# Mutations in an antibody Fv modelled against a clostridial L-rhamnose mutarotase

Target, L-rhamnose mutarotase from Clostridia: MEKYTWRAVIKEGMKEEYIRRHDAIWPEMVEVLKEAGVCNYTIWCDGNDLFGYYECEKGLVHALKVQAESEVVARWDISMEPIMTMFQEKPEQVFFLE

Starting Fv: VH: QVQLVQSGAEVKKPGSSVKVSCKASGYSITGYFQHWVRQAPGQGLEWIGYIWLLVDDTEYNQKFKDKATITADESTNTAYMELSSLRSEDTAVYYCARSKAYIDYWGQGTLVTVSS VL: DIQMTQSPSTLSASVGDRVTITCSASSSVKNVHWYQQKPGKAPKLLIYTTSKLFSGVPARFSGSGSGTEFTLTISSLQPDDFATYYCHQNNNRPWTFGQGTKVEVK

The two are predicted to dock like this:
């Protein structure tokens, strides 16, 4: 199963708001992630550093394309601009154990 | 400032081919869908297809899949569309455009005229 | 293919008029986007995601609708608004535009 990882940083003072928004994640956002085939999605926070990981039941290209074309994801990303900054370079996998 | 600048107008004979360029500035083309849209004289807009370099994904409107070939070059930040086996009904203005969830910016258009 | 049908095809109006353009989809779509095009120019985005104004678009433009019926409204037509307007769906392949509505001087 293909995997996707991302990194971000929470803007100064915004950690509680970040958590609060994910605790109250939009039902529309959950629907888009399901359509994209996203599963086992976890986001980890160390200080203000974020690391996201998910798996792609329908393949990575499908997952990325559904999200990139989604107006819900576009609206979510705009809403999160004052909260966090996404890194453009993606982490590489350096170890895997089945 | 996002900008898409297309190559100049072309006059072509039937049976030939043409390649139109679309140079992007103010963003990296790799992260956006790069579309081509045509507008025949006095007509509306028709979607031709796109390329998305991030995952090397290309899709075409079935109407154009044997007519158009869409490519891009990340190093020059430029998208291309080649039209083959030109006929008089291929005479149109061809626009490039970018999108994520929706098209937000367009090139200025390239008039391709096919006449004998 | 989802056919997008605009009404009217041509509209004669005066400065200050309230203008309404409708866009009907042959099957349900999540959203439409609206573009303005002047002669010899590329289309410009006005309204994205049915109702949201694109950056720099005057507040006299508004959009609404859902399902198969969508509307673009200009609350008080200005001289700069004489143009052709297109709705666009990107819900299903191939992506399609309406045939256009030309708004012209009465």
């Amino acid at each position: 199963m293909e995997k996707y990882t991302w990194r971000a940083v929470i803007k100064e003072g915004m950690k509680e708001e970040y958590i609060r928004r994910h605790d109250a994640i939009w039902p529309e956002m959950v629907e888009v992630l399901k359509e994209a085939g996203v599963c086992n999605y976890t986001i980890w926070c160390d200080g203000n550093d974020l690391f996201g990981y998910y798996e792609c039941e329908k393949g990575l290209v499908h997952a990325l394309k559904v999200q990139a074309e989604s107006e819900v994801v576009a609206r979510w990303d705009i809403s999160m601009e004052p909260i966090m900054t996404m890194f453009q370079e993606k982490p590489e996998q350096v170890f895997f154990l089945e | 400032q996002v900008q898409l600048v297309q190559s100049g107008a072309e006059v072509k004979k039937p049976g030939s081919s043409v390649k139109v360029s679309c140079k992007a500035s103010g963003y990296s083309i790799t992260g956006y869908f790069q579309h081509w849209v045509r507008q025949a004289p006095g007509q509306g807009l028709e979607w031709i297809g796109y390329i998305w370099l991030l995952v090397d994904d290309t899709e075409y409107n079935q109407k154009f899949k044997d007519k158009a070939t869409i490519t891009a070059d990340e190093s020059t930040n430029t998208a291309y569309m080649e039209l083959s086996s030109l006929r008089s009904e291929d005479t149109a203005v061809y626009y490039c455009a970018r999108s994520k969830a929706y098209i937000d910016y367009w090139g200025q258009g390239t008039l391709v005229t096919v006449s004998s | 293919d989802i056919q997008m049908t605009q009404s009217p095809s041509t509209l004669s109006a005066s400065v200050g008029d309230r203008v309404t353009i409708t866009c009907s989809a042959s099957s349900s779509v999540k959203n439409v986007h609206w573009y303005q095009q002047k002669p010899g120019k590329a289309p410009k985005l006005l309204i994205y995601t049915t109702s949201k104004l694109f950056s720099g678009v005057p507040a006299r433009f508004s959009g609404s609708g859902s399902g198969t019926e969508f509307t673009l409204t200009i609350s008080s037509l200005q001289p700069d608004d004489f143009a052709t307007y297109y709705c666009h769906q990107n819900n299903n392949r191939p992506w399609t535009f309406g045939q256009g509505t030309k708004v012209e001087v009465k």

The site centers on a largely helical stretch of the target from Val61 to Arg75. In the starting design, VH CDR-H1 and CDR-H2 gather around target Lys65, while CDR-H3 and the VL loops lie toward target Glu69 and Glu71. Each chain is numbered sequentially, and antibody residues are labelled VH or VL.

All structures and binding outcomes here come from computation, not measurement. Each step is compared with the working design, the best one up to that point.

## Step 1: VH Trp52

Tyrosine in place of VH Trp52 leaves predicted affinity about the same. In CDR-H2, the tryptophan lies against target Leu64, Lys65 and Ala68, whereas the smaller ring covers only the last two. VH Val55 picks up Leu64 and VH Asp57 settles against Lys65, which may offset this loss and that of hydrogen bonds to target Ala68 and Glu71. The working design keeps tryptophan.

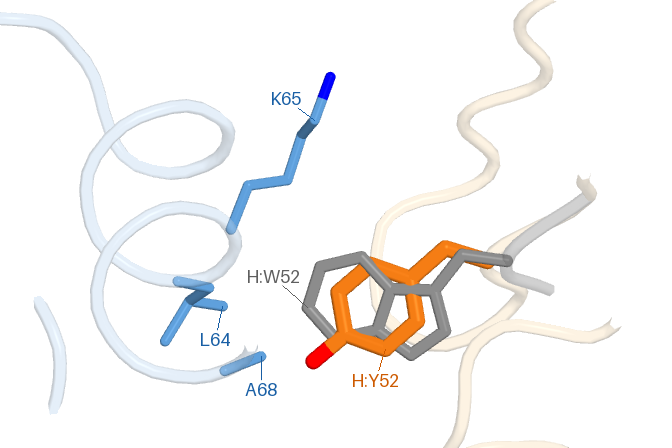
Tyrosine (orange) in place of VH Trp52 (gray), with target Leu64, Lys65 and Ala68 in blue. The close-ups each come from a single predicted structure, whose polar contacts are dashed; the description keeps to bonds found in a majority of the models.

## Step 2: VL Thr49

With lysine in place of VL Thr49, the Fv is a far poorer predicted binder. The CDR-L2 threonine rests against target Glu71, so a positive charge might seem suitable, but the variant cannot be placed reliably on the target. Its contacts therefore offer no explanation, although crowding or repulsion from target Arg75 is conceivable. Threonine stays.

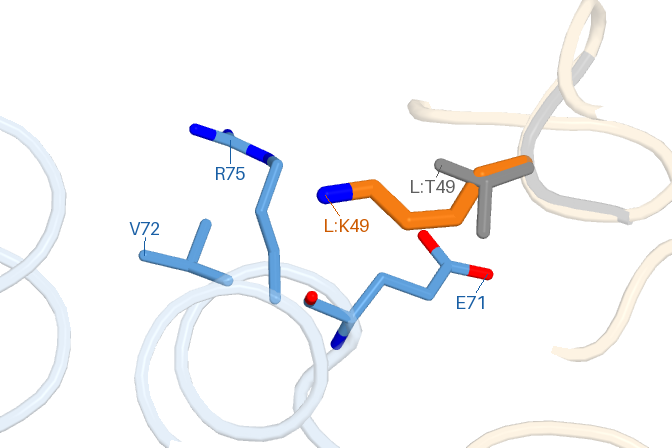
Lysine in place of VL Thr49, overlaid on the earlier design's pose, with target Glu71, Val72 and Arg75.

## Step 3: VH Phe33

Tyrosine in place of VH Phe33 is expected to enhance affinity. The CDR-H1 phenylalanine contacts target Lys65, Ala68 and Glu69, while the tyrosine concentrates on Glu69, both packing against it and forming a hydrogen bond. The added hydroxyl probably helps by giving the carboxylate a donor. VH Val55 also gains contact with target Leu64, and VH Asp57 with Lys65. The mutation enters the working design.

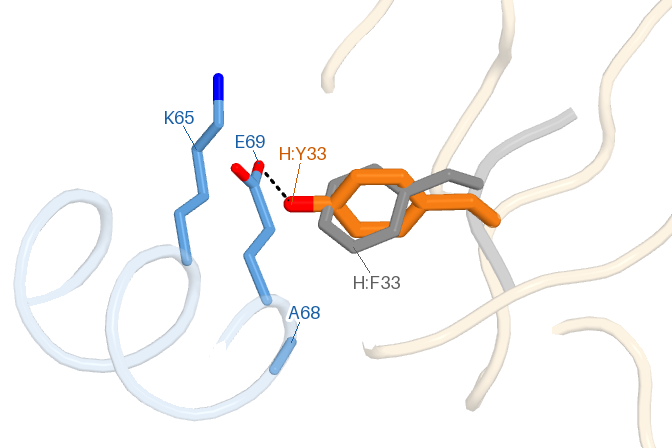
Tyrosine in place of VH Phe33, with target Lys65, Ala68 and Glu69.

## Step 4: VL Arg93

Lysine in place of VL Arg93 gives a poorer predicted binder. The CDR-L3 arginine forms a salt bridge with target Glu69, despite lying near the like charge of target Lys65. Lysine only grazes Glu69, suggesting that the bridge needs the reach and broad guanidinium group of arginine. VH Leu54 gains packing on target Leu64, but VH Asp57 loses its packing on Lys65. Arginine is retained.

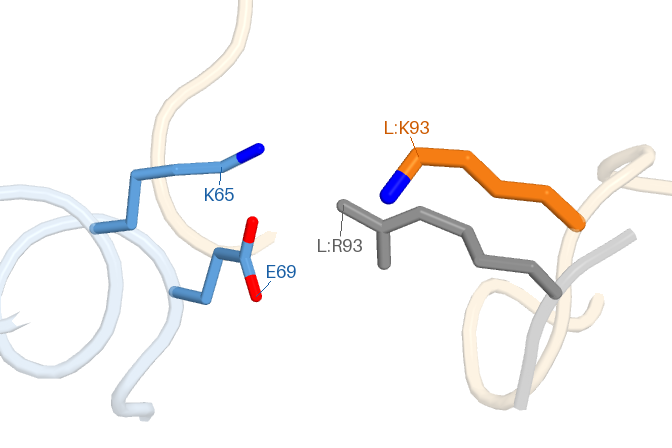
Lysine in place of VL Arg93, with target Lys65 and Glu69.

## Step 5: VH Leu54 and Tyr102

Phenylalanine in place of VH Leu54, together with arginine in place of VH Tyr102, makes a better predicted binder. Neither original residue has a consistent contact with the target. In CDR-H2, the phenylalanine now meets target Tyr4, Leu64 and Lys90, with a backbone hydrogen bond to Lys90. In CDR-H3, the arginine lies along target Glu71 and forms a salt bridge with it, and VL Thr49 gains a hydrogen bond to the same glutamate.

An aromatic ring suits the nonpolar patch and a cation suits the acid, but their separate contributions are unknown. Both mutations are carried forward.

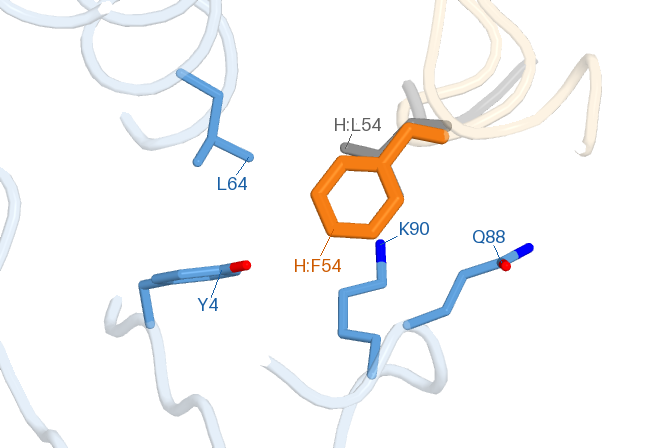
Phenylalanine in place of VH Leu54, with target Tyr4, Leu64, Gln88 and Lys90.

## Step 6: VH Tyr33

Asparagine in place of VH Tyr33 is expected to reduce affinity sharply. The tyrosine's hydrogen bond and packing with target Glu69 give way to a glancing contact. Although asparagine can donate hydrogen bonds, it appears too short to do so here. Tyrosine remains.

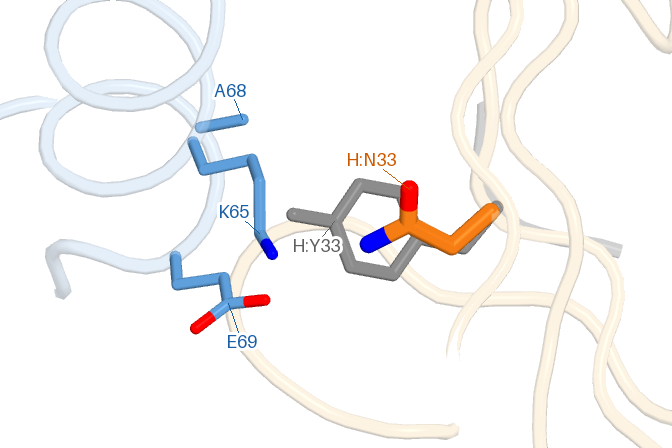
Asparagine in place of VH Tyr33, with target Lys65, Ala68 and Glu69.

## Step 7: VH Tyr33

A much poorer predicted binder results from aspartate in place of VH Tyr33. Aspartate forms a salt bridge with target Lys65, but it sets a negative charge beside Glu69, where tyrosine supplied a hydrogen bond. VH Val55 and Asp57 also lose their packing on target Leu64 and Lys65, respectively. The new bridge apparently cannot make up for the repulsion and the missing ring, and the mutation is dropped.

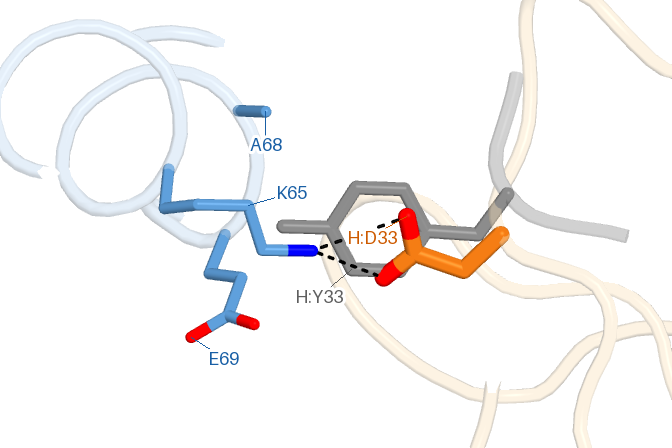
Aspartate in place of VH Tyr33, with target Lys65, Ala68 and Glu69.

## Step 8: VH Tyr50

Leucine in place of VH Tyr50 is expected to reduce affinity greatly. The CDR-H2 tyrosine hydrogen-bonds to target Lys65, whereas leucine has no polar group to offer and makes no lasting contact. VH Tyr33 loses its packing on target Glu69, and VH Phe54 parts from target Lys90. New contacts appear at target Gln88 and Ala68, so the tyrosine may also help to hold the Fv in position. It is kept.

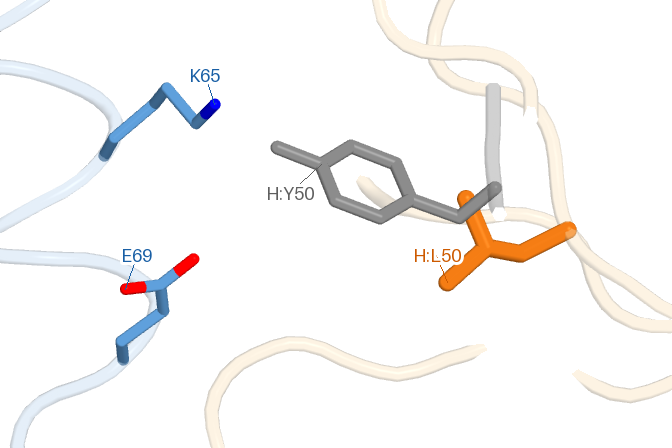
Leucine in place of VH Tyr50, with target Lys65 and Glu69.

## Step 9: VH Ala101

Predicted affinity is essentially unchanged with asparagine in place of VH Ala101. This CDR-H3 position makes a main-chain hydrogen bond to the backbone of target Ala68, which survives the mutation. Its packing shifts from target Glu71 to Glu69, and VH Arg102 loses its salt bridge with Glu71. The changes seem to balance, and the working design keeps alanine.

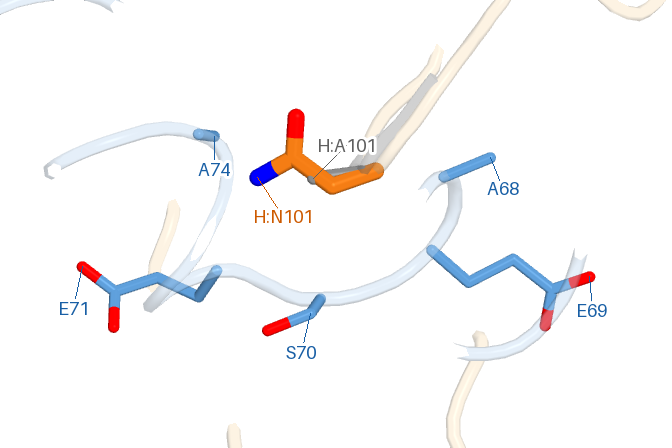
Asparagine in place of VH Ala101, with target Ala68, Glu69, Ser70, Glu71 and Ala74.

## Step 10: VH Glu59

Arginine in place of VH Glu59 yields a far poorer predicted binder. The CDR-H2 glutamate forms a salt bridge with target Lys65, and the mutation turns that attraction into a close approach of two positive charges. This reversal is the likely cause, although the VH Phe54 hydrogen bond to target Lys90 and VL Thr49 packing on target Glu71 also disappear. Glutamate stays.

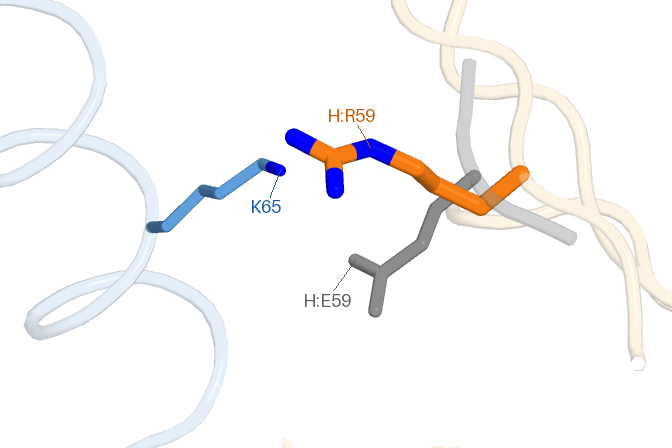
Arginine in place of VH Glu59, with target Lys65.

## Step 11: VH Asp57

Glutamate in place of VH Asp57 makes little difference to predicted affinity. Both acids pack against target Lys65 from CDR-H2 and form a salt bridge with it, the flexible lysine presumably accommodating the extra methylene. The VH Phe54 hydrogen bond to target Lys90 is lost at no evident cost. Aspartate is retained.

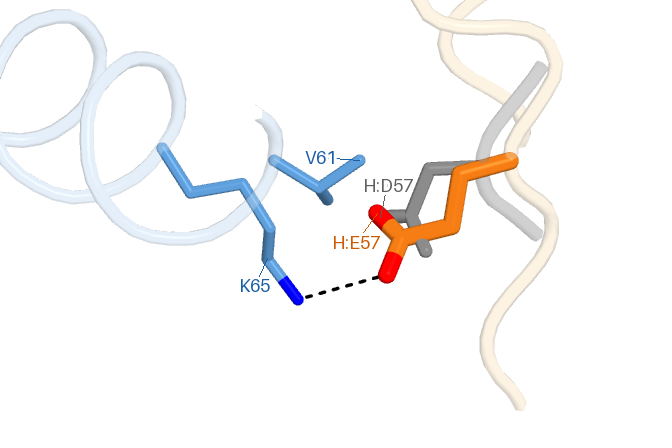
Glutamate in place of VH Asp57, with target Val61 and Lys65.

## Step 12: VL Asn31

With tyrosine in place of VL Asn31, the Fv is a better predicted binder. The CDR-L1 asparagine contacted target Glu71 in the starting design but no longer does so consistently in the working design. Tyrosine packs against Glu71, and its larger surface plausibly accounts for the gain. The VH Phe54 hydrogen bond to target Lys90 is again lost, so that bond seems dispensable. The working design takes up the tyrosine.

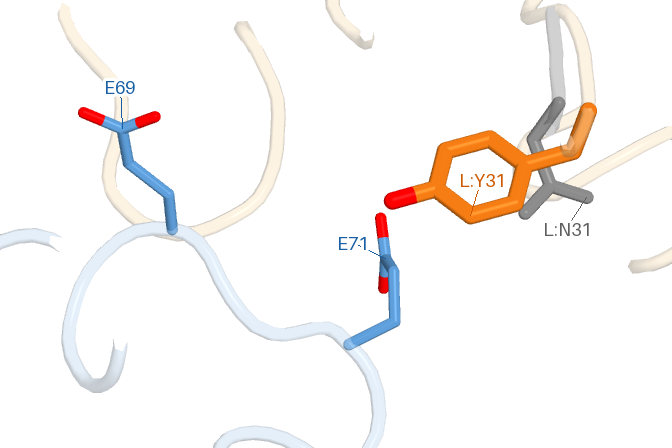
Tyrosine in place of VL Asn31, with target Glu69 and Glu71.

## Step 13: VH Tyr33

Glutamine in place of VH Tyr33 is expected to reduce affinity. Like tyrosine, it packs on target Glu69 and hydrogen-bonds to it, while VH Asp57 shifts its packing from target Lys65 to Val61. These contacts do not fully explain the decline. Glutamine's reach may be why it costs less than asparagine or aspartate did, but a rigid ring probably fills the space better. Tyrosine stays.

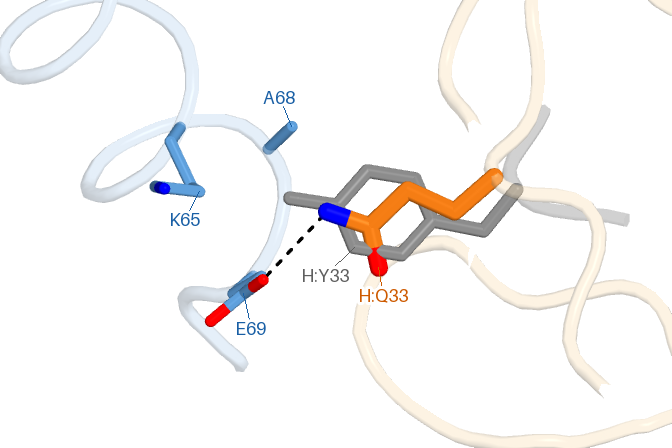
Glutamine in place of VH Tyr33, with target Lys65, Ala68 and Glu69.

## Step 14: VH Phe54

Tryptophan in place of VH Phe54 gives a comparable predicted binder. Phenylalanine lies on target Tyr4 and Leu64, whereas tryptophan packs against target Lys90 and makes a backbone hydrogen bond to it. This edge of the site appears to accept either ring, with one set of contacts traded for another. Phenylalanine is kept.

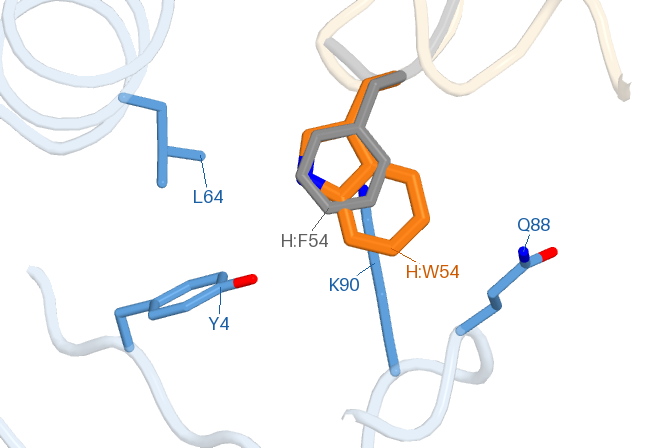
Tryptophan in place of VH Phe54, with target Tyr4, Leu64, Gln88 and Lys90.

## Step 15: VH Ala101

The Fv is a poorer predicted binder with leucine in place of VH Ala101. The backbone bond to target Ala68 and the packing on Glu71 persist, and other VH residues gain contacts with target Val61, Ala68 and Lys90. VH Arg102 loses its salt bridge with Glu71, but it also did so with asparagine at position 101, without a net penalty. A bulky nonpolar group may simply suit these acidic surroundings less well. Alanine remains.

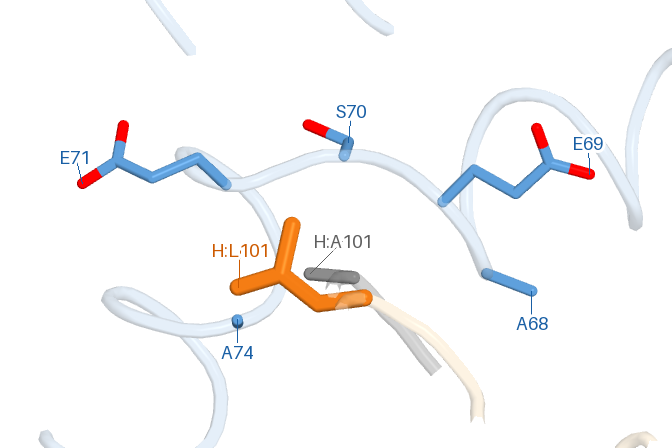
Leucine in place of VH Ala101, with target Ala68, Glu69, Ser70, Glu71 and Ala74.

## Step 16: VH Asp57

Asparagine in place of VH Asp57 has no clear effect on predicted affinity. Packing on target Lys65 continues, a hydrogen bond replaces the salt bridge, and VH Phe54 regains its backbone bond to target Lys90. A neutral acceptor seems sufficient here, perhaps because VH Glu59 still pairs with the lysine's charge. The working design keeps aspartate.

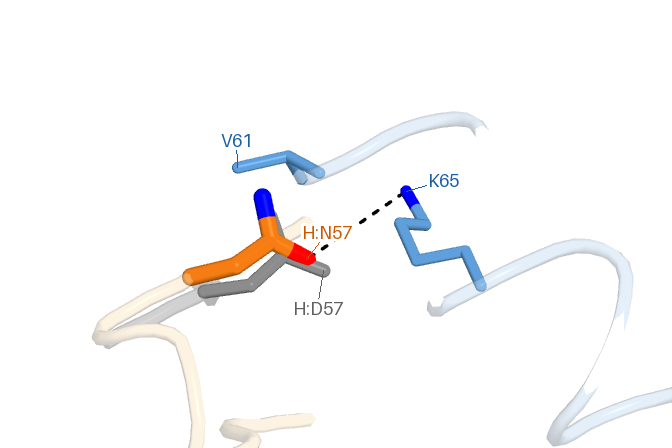
Asparagine in place of VH Asp57, with target Val61 and Lys65.

## The final design

The best design overall is the one from step 12, a far better predicted binder than the starting Fv, with a confidently modelled interface. It carries tyrosine in place of VH Phe33, phenylalanine in place of VH Leu54, arginine in place of VH Tyr102 and tyrosine in place of VL Asn31.

Final Fv: VH: QVQLVQSGAEVKKPGSSVKVSCKASGYSITGYYQHWVRQAPGQGLEWIGYIWLFVDDTEYNQKFKDKATITADESTNTAYMELSSLRSEDTAVYYCARSKARIDYWGQGTLVTVSS VL: DIQMTQSPSTLSASVGDRVTITCSASSSVKYVHWYQQKPGKAPKLLIYTTSKLFSGVPARFSGSGSGTEFTLTISSLQPDDFATYYCHQNNNRPWTFGQGTKVEVK

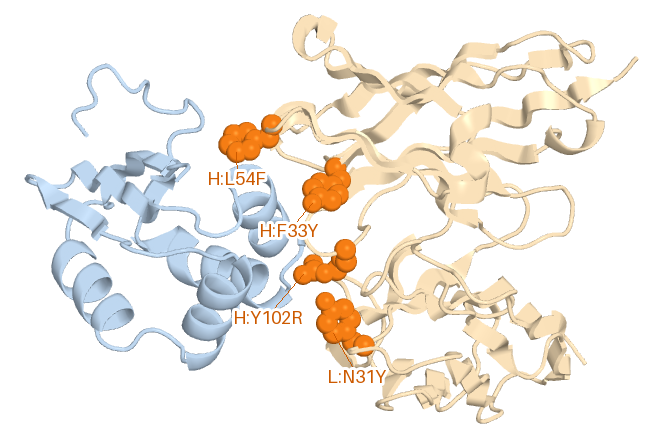
The whole final complex, with the target in pale blue, the Fv in pale orange and the side chains that differ from the start as orange spheres.

## What this target wants from a binder

The predictions favor complementary partners for three charged target residues. Lys65 is served by a hydrogen bond from VH Tyr50, an acid at VH 59, and an acid or asparagine at VH 57. Glu69 is best met by tyrosine at VH 33 and arginine at VL 93. Glu71 is covered by VL Tyr31 and paired with VH Arg102, whose individual contribution is untested.

The target's nonpolar surface around Tyr4, Val61, Leu64 and Ala68 is covered by VH Val55 and aromatic residues at VH 52 and 54, with some latitude in ring size. Alanine or asparagine suits VH 101, whose backbone bonds to Ala68.

The predictions disfavor a positive charge at VH 59, shorter polar or acidic side chains at VH 33, leucine at VH 50 or 101, and lysine at VL 49 or 93. An added salt bridge or extra contacts do not by themselves make a better predicted binder.